This site asks a binder to cover greasy helical side chains while satisfying the charged residues around them and the exposed backbone of nearby strands and loops. The target is a ribosomal-protein-alanine N-acetyltransferase from Bacteroidota, and the binder is a 67-residue minibinder. All the structures here are models, so read every effect on binding as a prediction, with nothing measured.

Target sequence: MLNLNFNPFPELKTERLLLRQVLPADAESLMKIRGNEEAMRYIPRPRSKTVEDASAMIEVLTSGITEGKSINWAISNIEDPLQIFGMIGYVNFYPEQCKAEIGYMLHPDYWGKGYVPEAILEVEKFGFEQINLEIIEAKIDPRNDNSRKILLRNHYQFDRLVEKEMTFQEEEIDSEYYIKNKQ

Starting binder: MDALGLYENYVNDPEFKEKVQEYLDAVERGDEEKLEEIEEFLRKQGFPVDREEIIDVFKKIVELAKK

Predicted structure:
């Protein structure tokens, strides 16, 4: 049985990173991440354009976490905890399979520093040990070579390709699925 | 449920916004055929479909977007 009670919010730390709850004060930073063309390149969603939309998205996110439907951490440096530059978390839970879908993104200024692999390991530990997941799944656009490399280096295994799984702005988009089993 | 993605679509995609409103209207009148039609549309937008969860999230999104 999955443990989906995130109250109090489970703050996490790595060597360099603080993974904390996204707060209303983060709205401008969230807009800069979710509104960034390069960061959203392989995300089949429209970009956020206003701080007001980001504030509303934080409210929706917080409600979903309180209800145990998802959990996301804001990513910041331990030495600068108020300045978030990314997000990582479990966007969907599948309790009957003891499975969750992991997702992550960083502002492009923070790419190439090994932050995503570092955050993934800590979030996986929480998922396997505290949530009681048996399987962590990631879905990527097949064209997203950078995310594929990160997943493979973090010991995810290719599971399946689903052709034309979704449509975004009149484009049919394939999905590659990767999995990691609890050890 | 990808609640961020649902909100982003609702505020930025007029067709998606219309589907959300039609879905909630169909819930009120018990129109199963319309519910199933829109649920298939949501799957093609990349959203897992769980009806009870979708109803709850759609109501929250509509309320928040009024602010």
């Amino acid at each position: 049985m999955l443990n989906l009670n995130f109250n109090p919010f489970p703050e996490l730390k790595t060597e360099r990173l603080l993974l904390r709850q996204v707060l209303p004060a983060d709205a401008e930073s969230l807009m800069k991440i979710r509104g960034n063309e390069e960061a959203m390149r392989y995300i089949p969603r429209p970009r956020s354009k206003t701080v007001e939309d980001a504030s509303a998205m934080i409210e929706v996110l917080t409600s979903g976490i309180t209800e145990g439907k998802s959990i996301n951490w804001a990513i910041s440096n331990i030495e600068d905890p108020l300045q978030i530059f990314g997000m990582i978390g479990y966007v969907n839970f599948y309790p009957e399979q003891c499975k969750a879908e992991i997702g992550y993104m960083l502002h492009p200024d923070y790419w190439g520093k090994g932050y995503v692999p570092e955050a993934i390991l800590e979030v996986e530990k929480f998922g396997f040990e505290q949530i009681n997941l048996e399987i962590i799944e990631a879905k990527i656009d097949p064209r997203n070579d950078n995310s594929r490399k990160i997943l493979l280096r973090n010991h995810y295994q290719f599971d399946r390709l689903v052709e034309k799984e979704m449509t975004f702005q009149e484009e049919e988009i394939d999905s590659e699925y990767y999995i990691k089993n609890k050890q | 449920m990808d609640a961020l993605g649902l909100y982003e679509n609702y505020v930025n995609d007029p067709e998606f916004k219309e589907k959300v409103q039609e879905y909630l209207d169909a819930v009120e009148r018990g129109d199963e055929e319309k519910l199933e039609e829109i649920e298939e549309f949501l799957r093609k937008q990349g959203f897992p479909v769980d009806r009870e969860e979708i109803i709850d999230v759609f109501k929250k999104i509509v309320e928040l977007a009024k602010k």

Each mutant is compared with the parent sequence, meaning the best design so far. Mutations are always in the binder.

Changing tyrosine 7 to phenylalanine and leucine 64 to arginine is expected to hurt badly. In the parent, Tyr7 in helix 1 rests against the target's Asp53, Ala56 and Met57, and Leu64 in helix 4 against its Glu59. The mutant cannot be placed reliably, so neither mutation can be singled out.

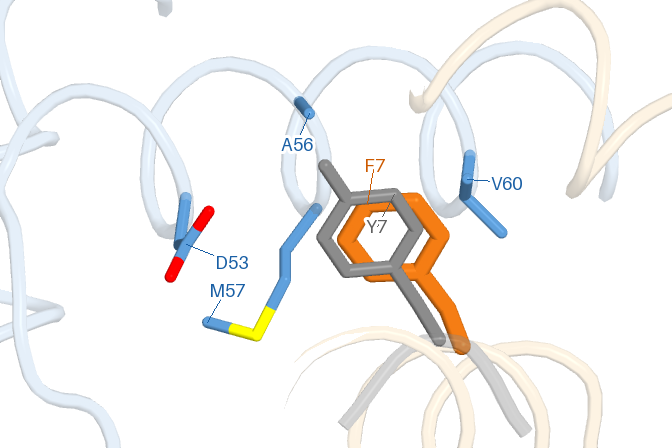
Tyrosine 7 to phenylalanine near the target's Asp53, Ala56, Met57 and Val60, with the old side chain gray, the new one orange and target residues blue. Throughout, dashed lines are the polar contacts of just the one model drawn; the description keeps to bonds found in a majority of the models.

With tyrosine 7 to phenylalanine and glutamine 45 to arginine, predicted affinity falls. The binder's Gln45, in helix 3, hydrogen-bonds through its backbone to the target's Arg45. Charge repulsion is conceivable, but the mutant's placement is too uncertain to tell.

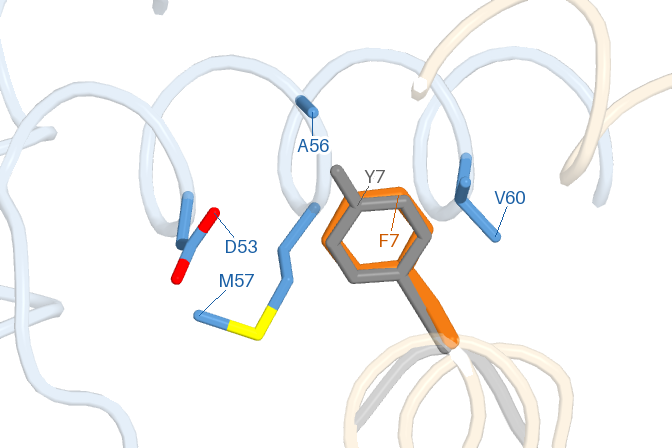
Tyrosine 7 to phenylalanine beside the target's Asp53, Ala56, Met57 and Val60.

Lysine 67 to arginine comes out far ahead in the prediction and gives the new parent sequence. Either residue at the binder's tail forms a salt bridge with the target's Glu59, while the binder's Lys60 loses its polar links to the target's Ser63 and Glu67. These contacts do not explain so large a gain.

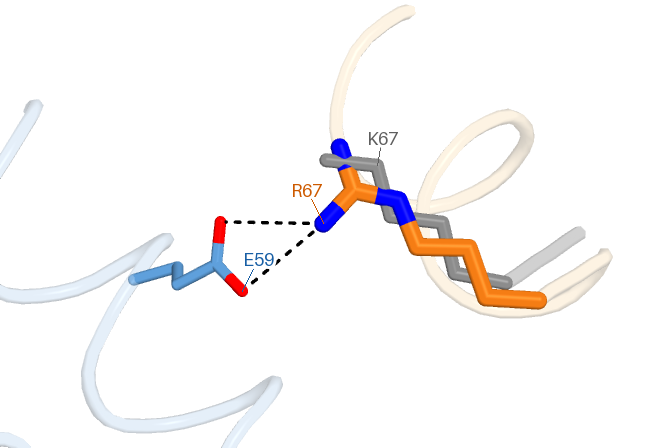
Lysine 67 to arginine next to the target's Glu59.

Alanine 3 to isoleucine is predicted to bind much worse. Ala3, at the start of helix 1, touches the target's Val60 and Leu61. That setting looks suitable for a hydrophobic side chain, and without a dependable model of the mutant complex the loss is unexplained.

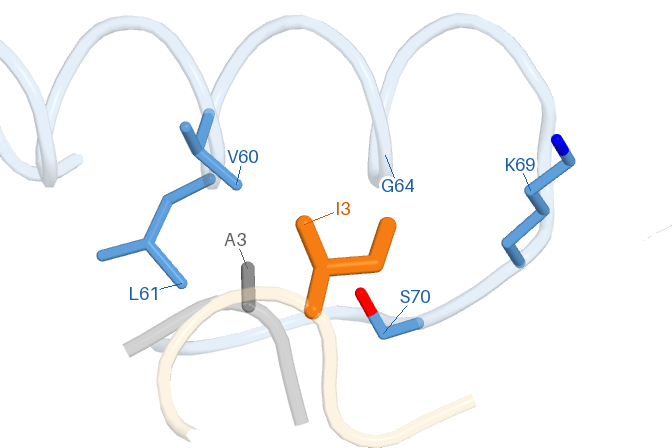
Alanine 3 to isoleucine among the target's Val60, Leu61, Gly64 and Ser70.

Glutamate 8 to histidine with leucine 64 to valine makes for a much weaker expected binder. In the parent, Glu8 pairs with the target's Arg34 and leans on its Met57, while Leu64 meets its Ala56 and Glu59. Losing the negative charge may matter, though no trustworthy arrangement emerges to check.

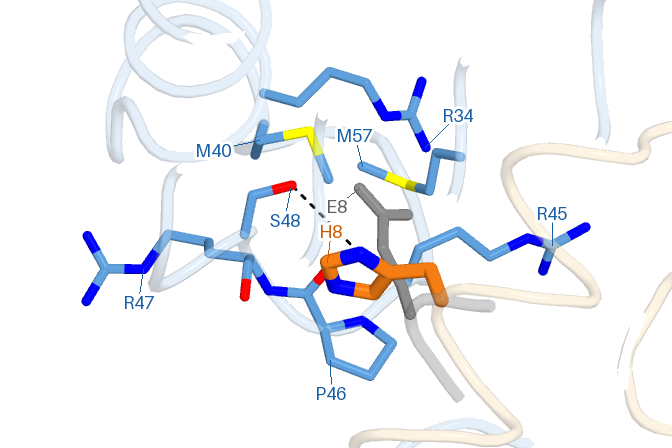
Glutamate 8 to histidine near the target's Arg34, Pro46 and Met57.

Predicted affinity falls sharply for asparagine 12 to serine plus glutamine 45 to glutamate. Asn12 in helix 1 contacts the target's Pro46 and hydrogen-bonds to its Ser48, and Gln45 supplies the backbone bond to the target's Arg45. Serine has less reach, but the mutant's position is unresolved and the cause stays open.

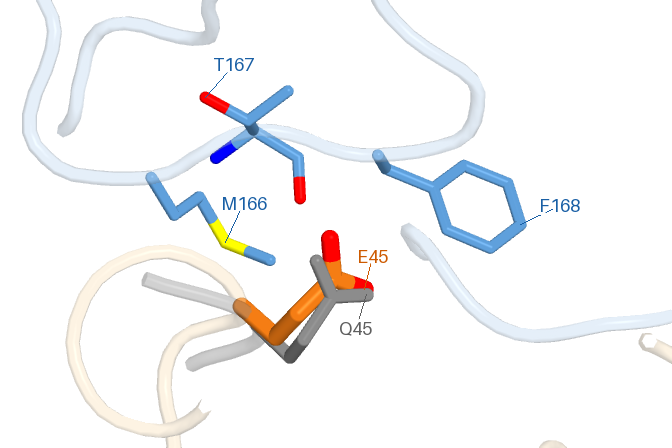
Glutamine 45 to glutamate beside the target's Met166, Thr167 and Phe168.

Asparagine 12 to tyrosine together with leucine 64 to valine is expected to help, and both enter the parent sequence. Tyr12 gives up the hydrogen bond to the target's Ser48 but spreads across its Pro46, Ser48, Lys49 and Asp53, bonding to Asp53 and the Lys49 backbone. A ring with a polar tip plausibly suits this partly polar surface. Val64 keeps the target's Ala56 and Glu59 and adds its Val60, so either mutation could contribute.

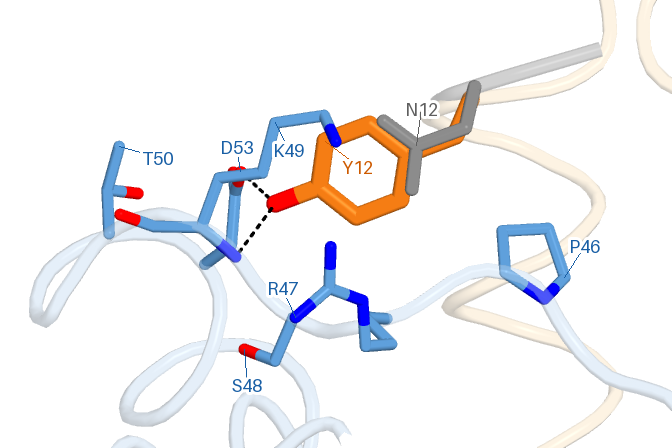
Asparagine 12 to tyrosine along the target's Pro46, Ser48, Lys49 and Asp53.

Tyrosine 7 to phenylalanine with glutamate 53 to aspartate comes out behind in the prediction. The ring keeps the same neighbors, and the shortened acid in helix 4 still touches the target's Lys69. The binder's Leu4 slips off the target's Leu30, but contacts form elsewhere, leaving no clear explanation.

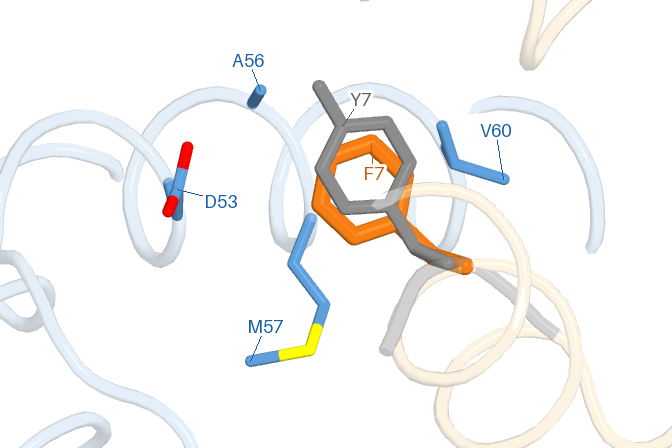
Tyrosine 7 to phenylalanine against the target's Asp53, Ala56, Met57 and Val60.

Alanine 3 to aspartate plus glutamate 8 to tyrosine is predicted to bind worse. Asp3 puts a charge by the target's Val60 and loses its Leu61. Tyr8 trades the Arg34 salt bridge for wider contact and hydrogen bonds to the target's Ser48 and Asp53, while the binder's Tyr12 loses its Ser48 contact and Lys49 backbone bond. The two tyrosines may be competing for one patch.

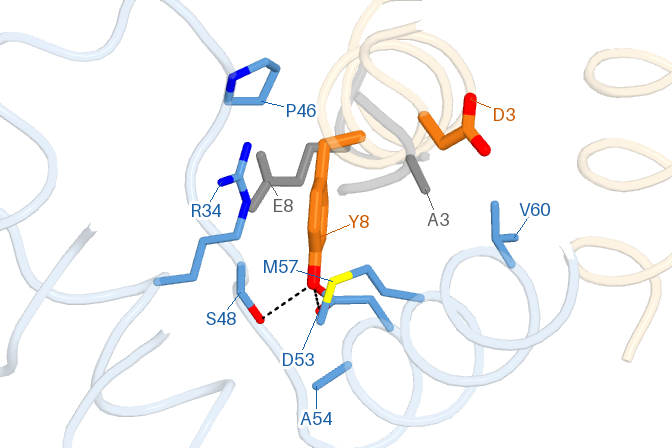
Glutamate 8 to tyrosine and alanine 3 to aspartate near the target's Arg34, Ser48, Asp53 and Val60.

Glutamate 53 to lysine leaves predicted affinity about level, and the parent stays. Both side chains lie against the target's Lys69 without a salt bridge, which suggests that charge matters little at this position.

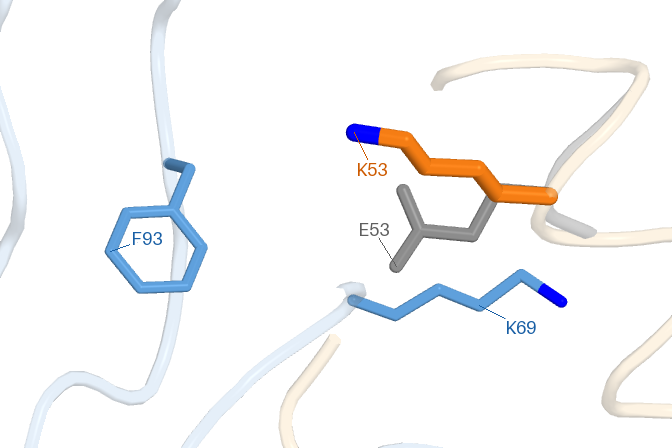
Glutamate 53 to lysine beside the target's Lys69 and Phe93.

Glutamate 8 to lysine and valine 64 to glutamine are together expected to hurt severely. A positive charge replaces the partner of the target's Arg34, and a polar amide replaces the valine against its Ala56, Glu59 and Val60. Both seem poor matches, although the mutant has no credible bound model to confirm it.

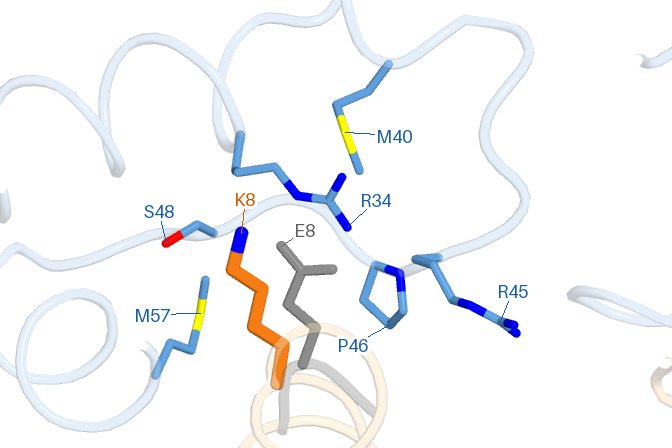
Glutamate 8 to lysine, laid onto the parent's pose, near the target's Arg34, Pro46 and Met57.

Arginine 67 to lysine is predicted to bind about as well as the parent, which is retained. The salt bridge to the target's Glu59 survives. Arginine's earlier advantage therefore seems to depend on the rest of the sequence.

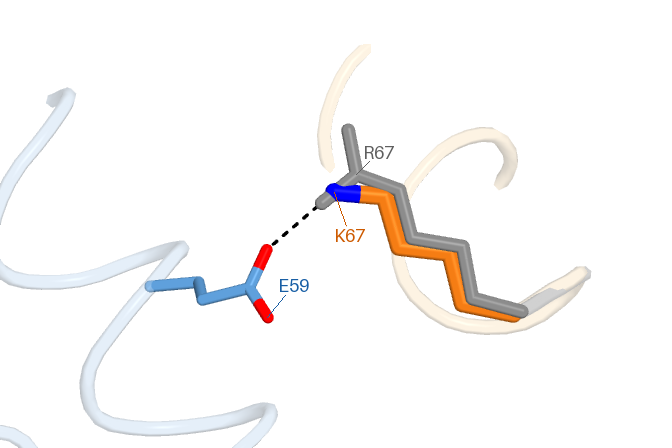
Arginine 67 to lysine facing the target's Glu59.

Leucine 4 to phenylalanine with tyrosine 12 to glutamine comes out far behind in the prediction. Phe4, in helix 1, keeps the target's Leu30, Arg34 and Met57 and reaches its Leu61 and Met87, but the binder's Ala3 and Tyr7 lose contact with Leu61 and Val60, respectively. Gln12 bonds to the target's Arg47 backbone in place of Asp53 and Lys49. The bulky ring may displace the helix, the lost tyrosine may be costly, or both.

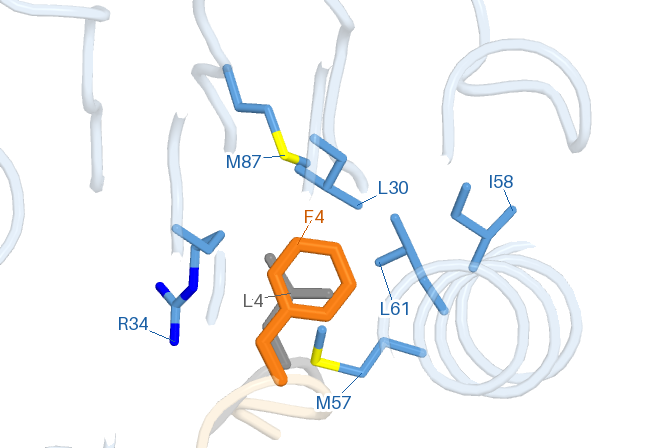
Leucine 4 to phenylalanine among the target's Leu30, Arg34, Met57, Leu61 and Met87.

Predicted affinity rises with alanine 3 to isoleucine and leucine 4 to isoleucine, and this becomes the parent sequence. Ile3 extends beyond the target's Val60 and Leu61 to Gly64 and Ser70. Ile4 exchanges the target's Leu30 for Leu61, keeping Arg34 and Met57. The binder's Met1 and Asp2 also gain backbone hydrogen bonds. Since Ile3 alone fared poorly in an earlier parent, its fit probably depends on Ile4 or on the intervening mutations at 12 and 64.

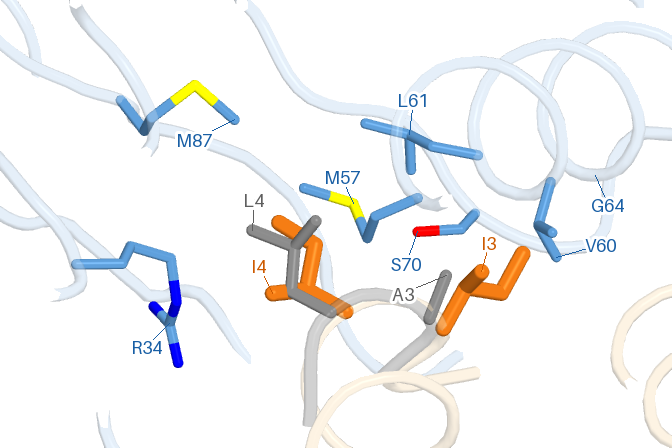
Leucine 4 to isoleucine and alanine 3 to isoleucine against the target's Arg34, Met57, Val60, Leu61 and Ser70.

Asparagine 9 to phenylalanine plus arginine 67 to lysine is expected to give a weaker binder. Phe9 in helix 1 adds the target's Arg45 and Phe168 to the existing Pro46 contact, and Lys67 keeps its salt bridge. However, the binder's Gly46 loses a backbone bond to the target's Arg45, and the binder's Asp56 approaches the like-charged target Glu67. The earlier neutral lysine swap casts suspicion on Phe9, without isolating it.

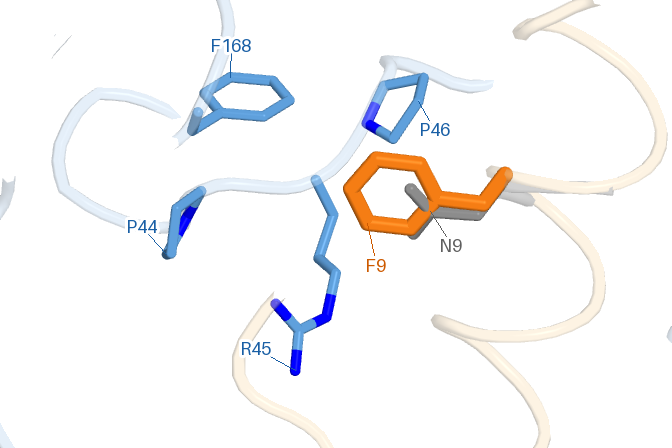
Asparagine 9 to phenylalanine by the target's Arg45, Pro46 and Phe168.

On this parent, tyrosine 7 to phenylalanine with glutamine 45 to arginine makes little predicted difference and is not kept. Phe7 retains the target's Ala56, Met57 and Val60 and adds its Asp53. The binder's new Arg45 preserves the backbone bond to the target's Arg45. The same pair was unfavorable in the starting design, so a better anchored interface may be more forgiving.

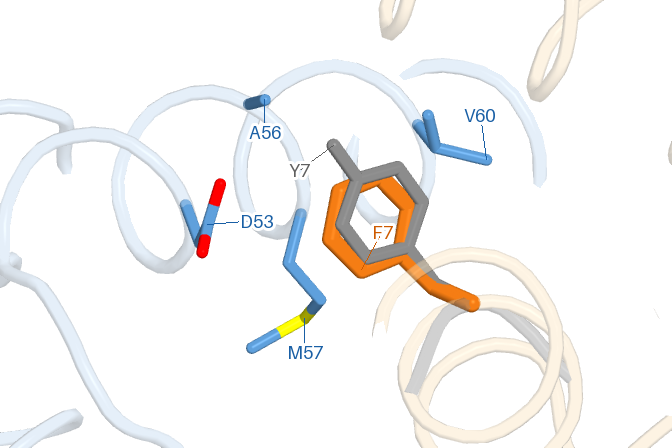
Tyrosine 7 to phenylalanine over the target's Asp53, Ala56, Met57 and Val60.

Tyrosine 7 to phenylalanine with aspartate 56 to serine is expected neither to help nor to hurt, so the parent stands. The ring again covers the same patch. Ser56 in helix 4 loses the salt bridge to the target's Lys69 and only grazes that residue and Glu67, suggesting the bridge is dispensable here.

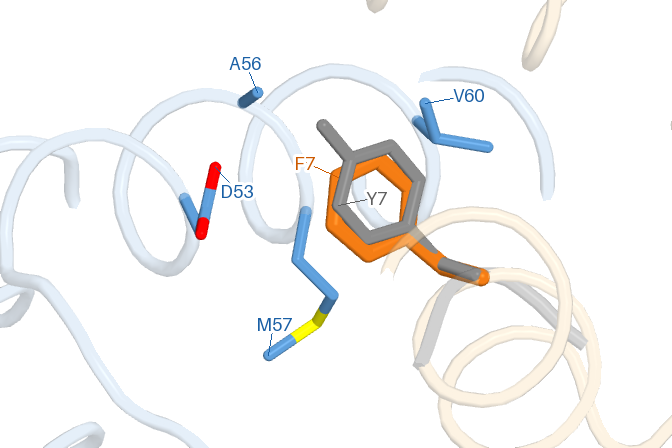
Tyrosine 7 to phenylalanine alongside the target's Asp53, Ala56, Met57 and Val60.

Valine 57 to alanine with isoleucine 61 to glutamate is predicted to bind far worse. In helix 4, Val57 rests on the target's Lys69 and Ile61 on its Val60, and neither replacement holds a lasting contact. The binder's Ile3 also loses the target's Leu61 and Ser70. Removing this hydrophobic support probably loosens the neighboring helix too.

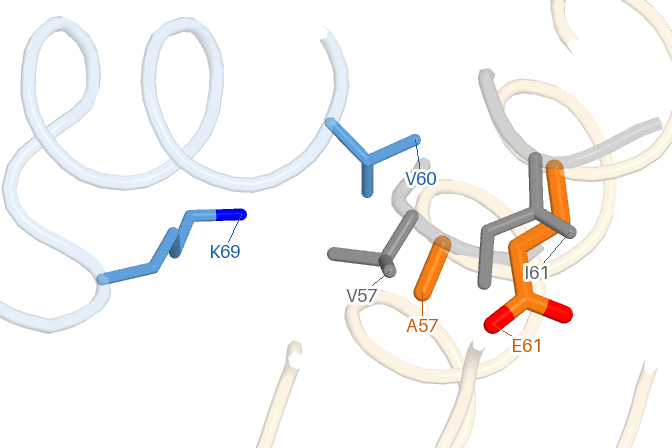
Valine 57 to alanine and isoleucine 61 to glutamate near the target's Val60 and Lys69.

The best design overall carries Ile3, Ile4, Tyr12, Val64 and Arg67. It is predicted to bind far better than the start, with a confidently modeled interface.

Final binder: MDIIGLYENYVYDPEFKEKVQEYLDAVERGDEEKLEEIEEFLRKQGFPVDREEIIDVFKKIVEVAKR

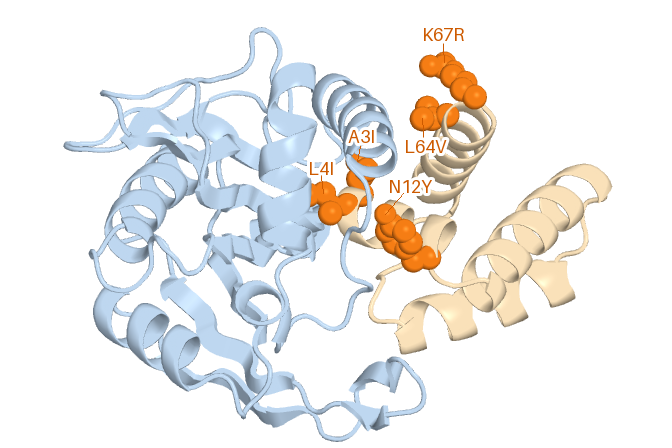
The final complex, with the target pale blue, the binder pale orange and side chains that differ from the start as orange spheres.

The predictions favor hydrophobic coverage of the target's Met57, Val60 and Leu61: isoleucines together at binder positions 3 and 4, an aromatic ring at 7, and aliphatic side chains at 61 and 64, with Val57 alongside against the target's Lys69. Around that core, they favor tyrosine at 12 reaching the target's Asp53 and Lys49 backbone, glutamate at 8 for its Arg34, and a positive residue at 67 for its Glu59. Backbone hydrogen bonds from binder residues 1, 2 and 44 to 46 complete the modeled interface, while the charges at binder positions 53 and 56 appear negotiable.

The predictions argue against replacing Glu8, putting charged or polar residues at 3, 61 or 64, and adding large rings at 4 or 9, even when they add contacts. Those warnings all come from paired mutations, and several effects shift with the parent sequence, so each is best rechecked in the design where you mean to use it.